# Minibinder designs against a bacterial N-acetyltransferase domain-containing protein

Target sequence: MNAYTLQSIRYNDAPDALRRRFALLHQRVDPDDAFAPDGPPPVIHDPRLDAMSFYASTRSNGEVVSYAAVVRKTIAHAGKRFSIGGLSWVATDPAHRRAGLGARTVSAATQWMAASGLDIGVFTCDPPLARFYARAGDWPIAAHVTLIGSRAAGALRSDTLNKVVLMRLFTAKARAAEAELSRATIDLDLPPGQFL

Starting binder sequence: MHPQYHRGFRYQARAFLRQAREYARRYGDRRLLRRLERALRRIIRDFRREARAVAHDRRGAERVQTKHNLRIWDLGQELDRAAARAA

Co-folded model of the target and the binder:
């Protein structure tokens, strides 16, 4: 019997009740003292990034217990424009990890990203998680790439954050640019203070 | 506040603290570590207070996160200068 449903929705179209369930999952996984559970649901993705949310819910009460989103944008690199996707806000409730939900959610998000016509998949993770992403979505380490949130002063950087960069090239356009992408600083041009 | 901005701030705060503790371990400079830890705690407190005030104001949230990320960046520059002198 399948105790869980795996669903997707454009984050910008998600009802407030569902957005609250996403936020509550993340609070359970990584508690934040500033979180206000009785306020309006926090917006976990900048609407400009048009995130696609992938989530697993329990059939018993609709509680969201696993989550991954694909954020999207166009970037400029080496005089070319590339559409990119990145995994963001990946979390699975510890009480439900035995069902392999994290891998299933990441696999669904990755498959959707790869089929969406995006040129590049790219994001970061803490080093111990690189093996998980390799298994769940065939994500290779891009050992010679530094990812930066923007060129603004104080912007977040993968190297100073000690994050591993994971990158896949999905289209012929991106693969033709492999030399310019595989040993580079890639500017995500994200809103101030954001990172992947 | 928007959790994505809160997450970016937390990434930077955690990374700075890790770097400061590594410096102190390597060079034995516990006095600088204590000072930097106090400064970081003030920044976190200020961030939390200001973030609540702009909880659903996207431009306000961007300004608050940028302001406090720059404060942590300034601490990082202080740490980098101390490490250069100790090397």
């Amino acid at each position: 019997m399948n105790a869980y449903t795996l669903q997707s929705i454009r984050y910008n179209d998600a009802p407030d009740a569902l957005r609250r369930r996403f936020a509550l999952l993340h609070q359970r996984v990584d508690p934040d003292d500033a979180f206000a559970p009785d306020g309006p649901p926090p917006v976990i993705h900048d609407p400009r990034l048009d995130a696609m949310s992938f989530y697993a819910s329990t059939r018993s009460n609709g509680e969201v217990v696993s989550y991954a989103a694909v954020v999207r944008k166009t970037i400029a690199h080496a005089g070319k424009r590339f559409s990119i996707g990145g995994l963001s806000w990946v979390a699975t409730d510890p009480a439900h990890r035995r069902a392999g939900l994290g891998a299933r959610t990441v696999s669904a998000a990755t498959q959707w990203m790869a089929a969406s016509g995006l040129d590049i998949g790219v994001f970061t993770c803490d080093p111990p998680l690189a093996r998980f992403y390799a298994r769940a979505g065939d994500w290779p380490i891009a050992a010679h790439v530094t990812l930066i949130g923007s060129r603004a002063a104080g912007a977040l950087r993968s190297d100073t954050l000690n994050k591993v960069v994971l990158m896949r090239l999905f289209t012929a356009k991106a693969r033709a640019a492999e030399a310019e992408l595989s040993r580079a600083t890639i500017d995500l041009d994200l809103p101030p203070g954001q990172f992947l | 506040m928007h959790p994505q901005y809160h997450r970016g701030f937390r990434y930077q705060a955690r990374a700075f603290l890790r770097q400061a503790r590594e410096y102190a371990r390597r060079y034995g400079d516990r006095r600088l570590l204590r000072r930097l830890e106090r400064a970081l705690r003030r920044i976190i407190r200020d961030f939390r207070r200001e973030a609540r005030a702009v909880a659903h104001d996207r431009r306000g949230a961007e300004r608050v996160q940028t302001k406090h990320n720059l404060r942590i960046w300034d601490l990082g520059q202080e740490l980098d200068r101390a490490a250069a002198r100790a090397a």

Every structure and outcome here is a computed prediction, and none rests on measurement.

1. P3L, in the binder's first helix, is predicted to strengthen binding greatly. Proline rests against target P42, V43, I44 and W89. Leucine keeps I44 and W89, reaches target A23 and F35, and forms a backbone hydrogen bond with V43, while binder M1 gains backbone bonds to target P41 and V43. Leucine probably helps both by filling a hydrophobic patch and by supplying the backbone NH that proline lacks. This becomes the working design.

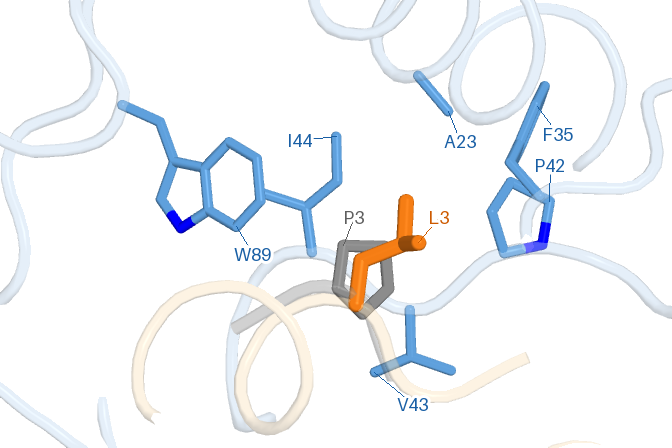
P3L among target A23, F35, V43, I44 and W89, with the old side chain gray, the new one orange and target residues blue. These views use one predicted model apiece and draw its polar contacts as dashes; the text counts only contacts that most of the models share.

2. R48K in the binder's second helix, with H56F in the following loop, is predicted to be neutral. Lysine preserves the salt bridge to target D33, though not arginine's packing against it, and phenylalanine lies on target P40 as histidine does. Each replacement seems to supply the essential feature, a positive charge or a ring. Neither is kept.

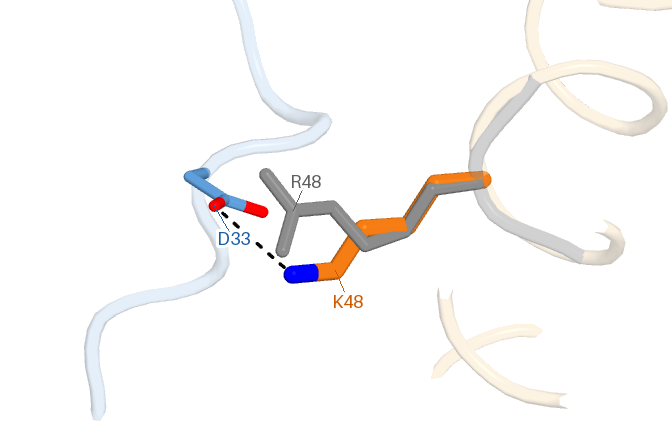
Binder change R48K beside target D33.

3. Q4W, in the first helix, is predicted to be deleterious. Glutamine contacts target I44 and Q194, and tryptophan adds V43, H45, D46 and P47. However, binder L3 loses target A23, binder H6 loses its hydrogen bond to target D32, and binder Y11 leaves target L161. The bulky ring may make its contacts by displacing its neighbours. Q4 stays.

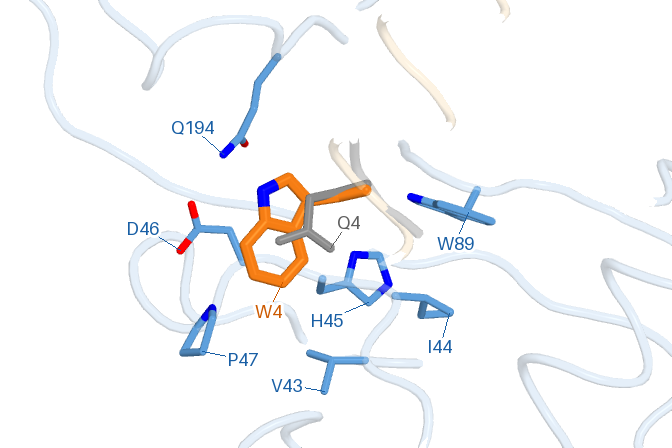
Q4W with target residues V43 through P47, W89 and Q194.

4. Together, Y5F and R14Y in the first helix are predicted to weaken binding. Either ring at position 5 only grazes target P192 and Q194. At position 14, tyrosine gives up the salt bridge to target D30 and finds no lasting partner. Losing that charge pair is a plausible cause, although the two changes are not separated. Both are dropped.

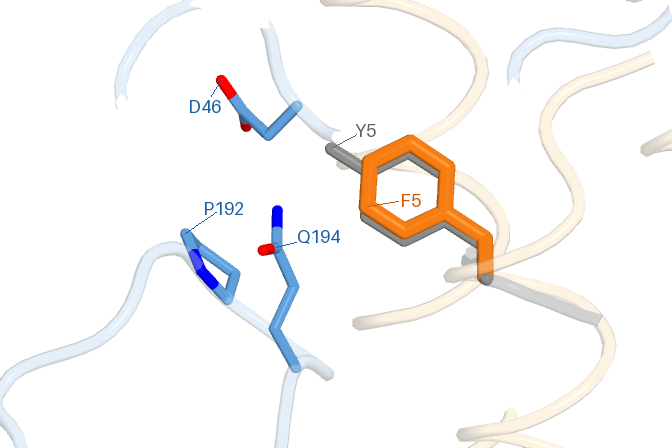
Y5F near target D46, P192 and Q194.

5. R7I, also in the first helix, is predicted to be strongly deleterious. Arginine lies against target W89 and hydrogen-bonds to target S88, whereas isoleucine retains only the W89 contact. The missing bond may be just part of the explanation, since a long cationic side chain can also interact with an aromatic ring in a way that a short, branched one cannot. The working design keeps R7.

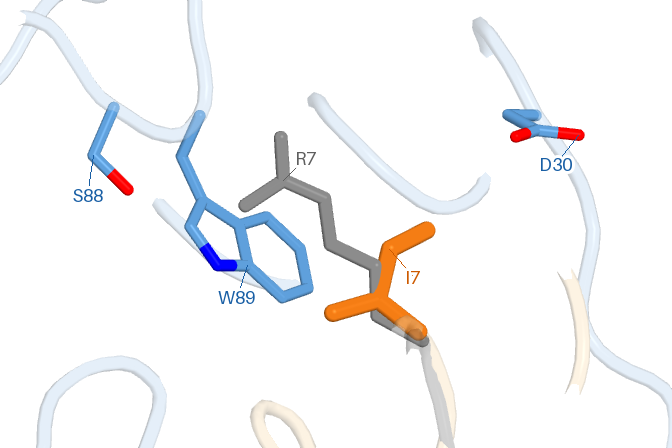
R7I with target D30, S88 and W89.

6. Q4P is predicted to weaken binding sharply. Proline keeps glutamine's contacts with target I44 and Q194 and adds H45, but binder L3 loses target A23 and F35, and binder M1 loses its backbone bond to target P41. Like tryptophan, proline appears to unseat the binder's N-terminus, here perhaps through its rigid backbone and missing NH. The change is discarded.

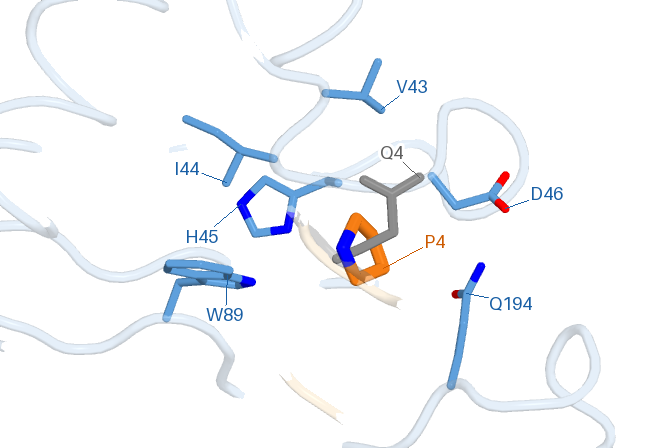
Q4P with target residues V43 through D46, W89 and Q194.

7. The design combining R10K in the first helix with T66A in the third is predicted to leave binding about the same. Arginine forms salt bridges with target D30 and D32 and bonds to the backbone of P31, while lysine keeps only the D30 bridge. Position 66 skims target P192 before and after. One charge pair may suffice at position 10, but the working design is unchanged.

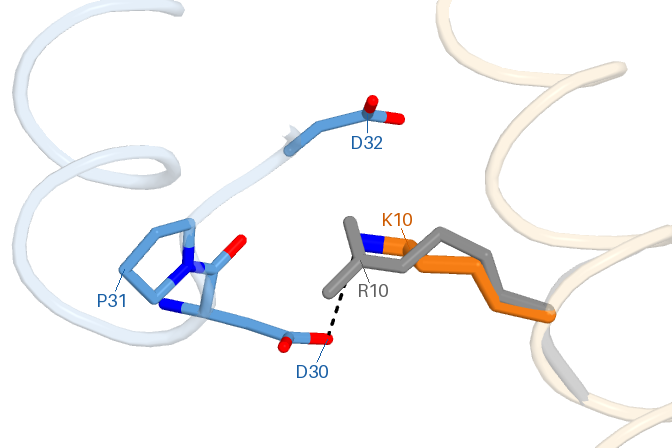
R10K beside target D30, P31 and D32.

8. A84R, near the end of the third helix, is predicted to be neutral. Neither alanine nor arginine has a persistent contact with the target, so the added charge presumably has nothing to pair with. It is not carried forward.

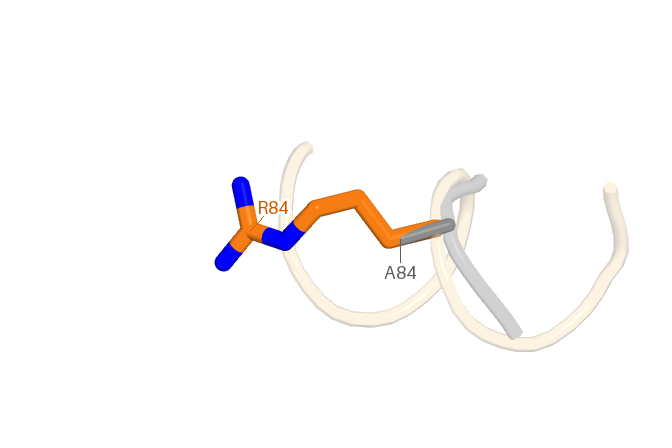
A84R, with no target residue close enough to be drawn.

9. For A55V, in the loop before the third helix, the prediction is again neutral. Both side chains sit against target P40, so the larger valine gains no new partner. Hydrogen bonds disappear elsewhere at no evident cost, including that from binder R7 to target S88, which suggests that this bond alone does not explain the value of R7. A55 remains.

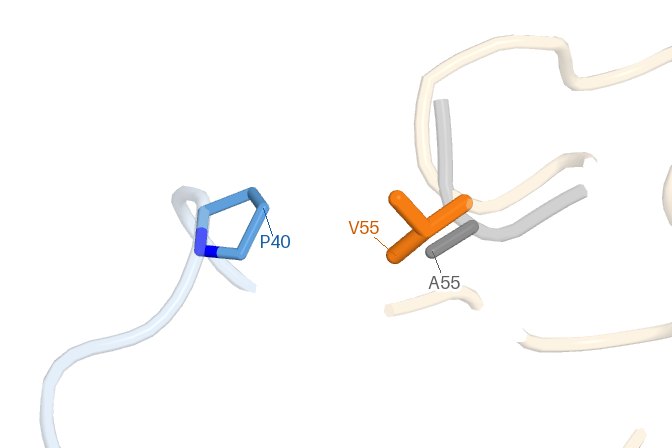
A55V next to target P40.

10. Q65A, in the third helix, is predicted to be beneficial. Glutamine touches target G193 and hydrogen-bonds to its backbone, while alanine has no stable target contact, so the local contacts do not explain the gain. Elsewhere, binder Y5 now meets G193, binder L3 meets target V43 and binder W73 meets target A153, although some other contacts lapse. The smaller residue may let the helices settle more favourably. Q65A joins P3L in the working design.

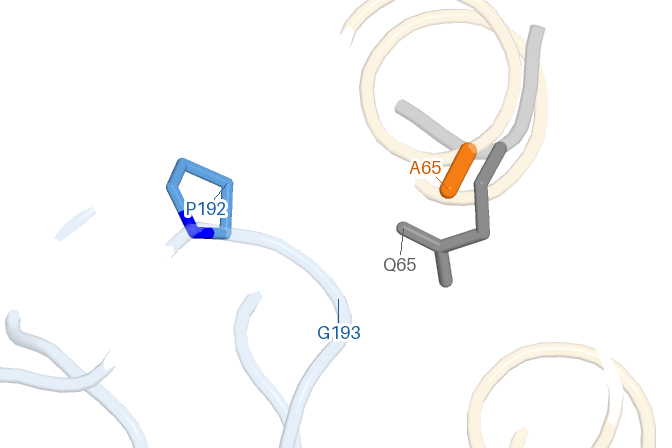
Q65A near target P192 and G193.

11. T66A and G76F, both in the third helix, are predicted to strengthen binding. Alanine rests on target P192 as threonine does, and phenylalanine reaches target T160, where glycine offers no steady contact. The new ring contact is a plausible contributor, and both replacements generally suit a helix better than the originals. Neither is tested alone, so the credit belongs to the pair. Both enter the working design.

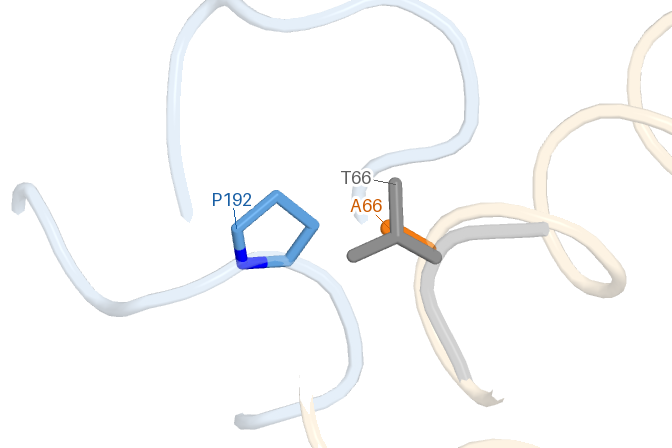
T66A beside target P192.

12. H2Y at the N-terminus, paired with Q4E, is predicted to be neutral. Tyrosine takes over histidine's contact with target V43. Glutamate stays against target Q194, exchanges packing on target I44 for a backbone hydrogen bond, and bonds to target W89. Its close resemblance to glutamine may explain why it is tolerated where tryptophan and proline are not. The pair is not adopted.

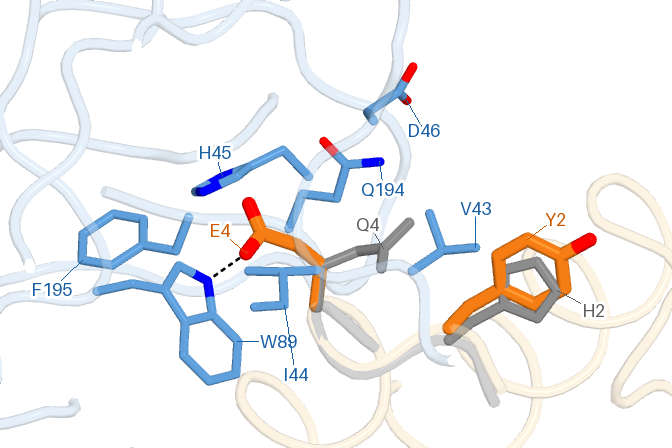
Q4E and H2Y with target V43, I44, W89 and Q194.

13. G8F with Q12L, along the first helix, is predicted to be deleterious. Glycine scarcely meets the target, whereas phenylalanine presses against target L156, Q194 and F195. Leucine keeps the L156 contact and adds target L161, but cannot make glutamine's hydrogen bond to the backbone of target G154. Binder L3 also trades target A23 and V43 for F35. Crowding at position 8, the lost bond, or both could outweigh the added hydrophobic contact. G8 and Q12 stay.

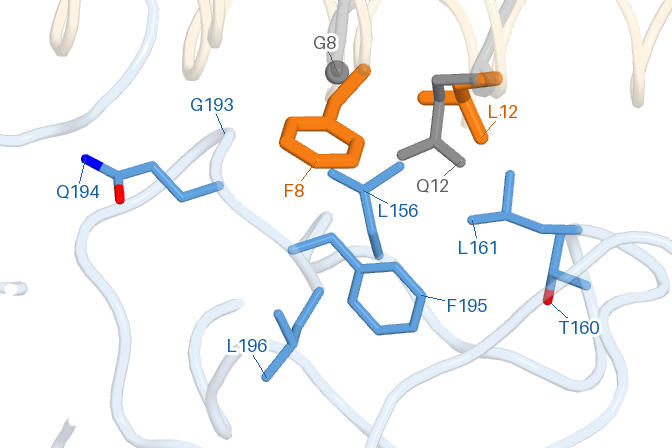
Q12L and G8F among target L156, L161, Q194 and F195.

14. R18T in the first helix and E62L in the third are together predicted to have little effect on binding. Threonine loses arginine's hydrogen bond to the backbone of target L161, and leucine contacts target P191 just as glutamate does. Unless the changes offset each other, neither that bond nor the charge at position 62 seems essential. The working design stands.

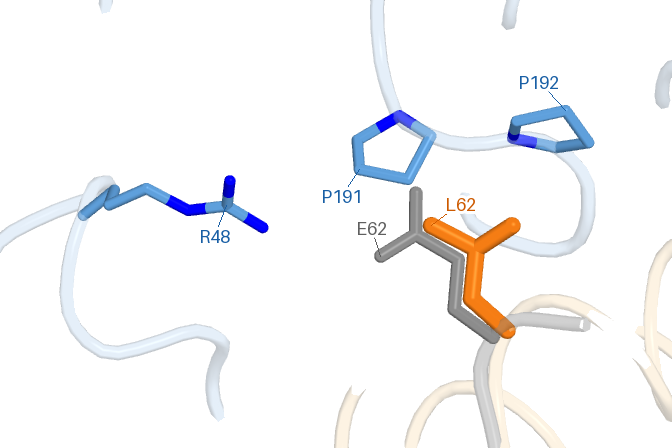
E62L near target R48, P191 and P192.

15. R58Q, early in the third helix, is predicted to be neutral. Arginine sits close to the like charge of target R48, and glutamine removes that pairing while only brushing target D46, R48 and Q194. Any relief may be small, or balanced by losses such as the bond from binder R7 to the backbone of target F195. R58 is retained.

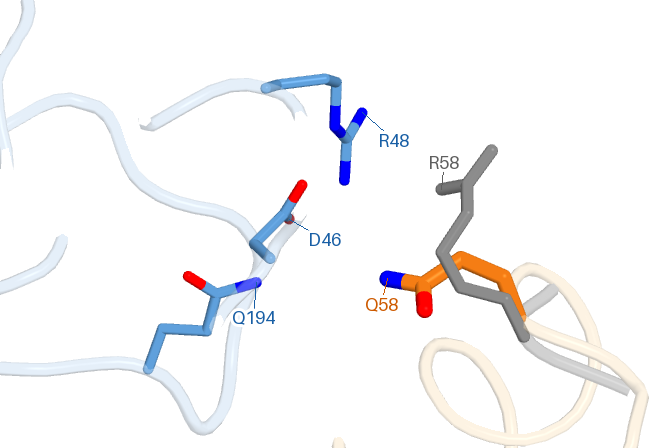
R58Q with target D46, R48 and Q194.

16. A15D, in the first helix, is predicted to weaken binding greatly. Both residues lie against target L161, but aspartate brings a charge to this nonpolar side chain, probably at a high cost in shed water. Binder R18 also loses its bond to the L161 backbone, although design 14 tolerates that loss. The change is rejected.

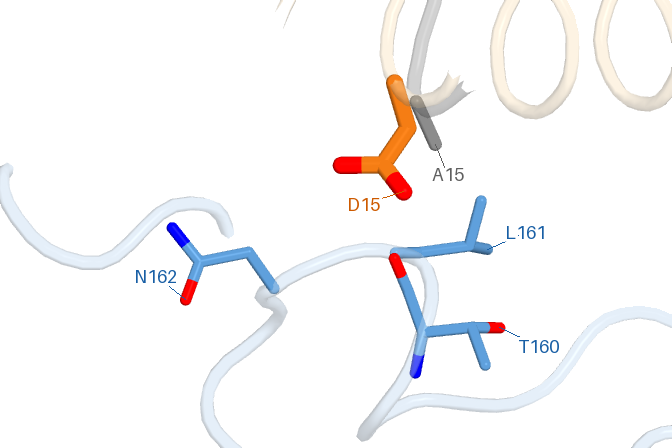
A15D beside target T160, L161 and N162.

The best overall is design 11, which carries P3L, Q65A, T66A and G76F. It is predicted to bind far better than the start, and its interface is modelled with confidence.

Final binder sequence: MHLQYHRGFRYQARAFLRQAREYARRYGDRRLLRRLERALRRIIRDFRREARAVAHDRRGAERVAAKHNLRIWDLFQELDRAAARAA

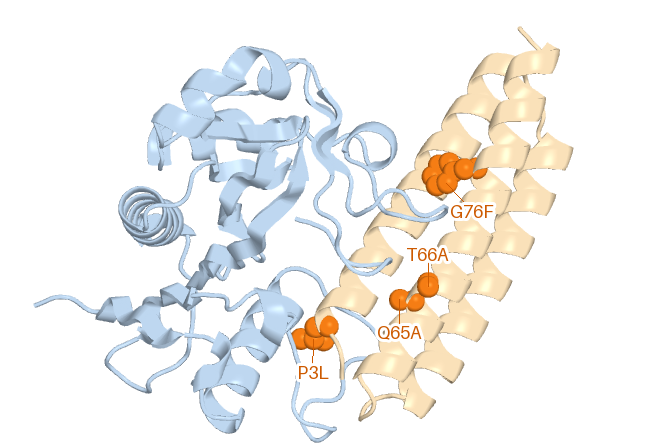
The final complex, with the target pale blue, the binder pale orange and the side chains changed by P3L, Q65A, T66A and G76F as orange spheres.

The predictions favour an interface carried mainly by the binder's N-terminus and first helix. Leucine suits position 3, against target A23, I44 and W89, with the nearby backbone free to bond to target P41 and V43. Position 4 favours a glutamine-sized polar residue, position 7 arginine against target W89, and position 15 a small nonpolar residue against target L161. Positive charges at binder positions 10, 14 and 48 complement the target's acidic D30, D32 and D33. On the third helix, the models prefer alanine at 65, and alanine at 66 together with phenylalanine at 76.

The predictions disfavour proline at 3 or 4, tryptophan at 4, isoleucine at 7 and aspartate at 15, as well as the pairs Y5F with R14Y and G8F with Q12L. Extra contacts from a larger side chain do not reliably improve predicted binding, particularly when they appear to shift the binder's N-terminus.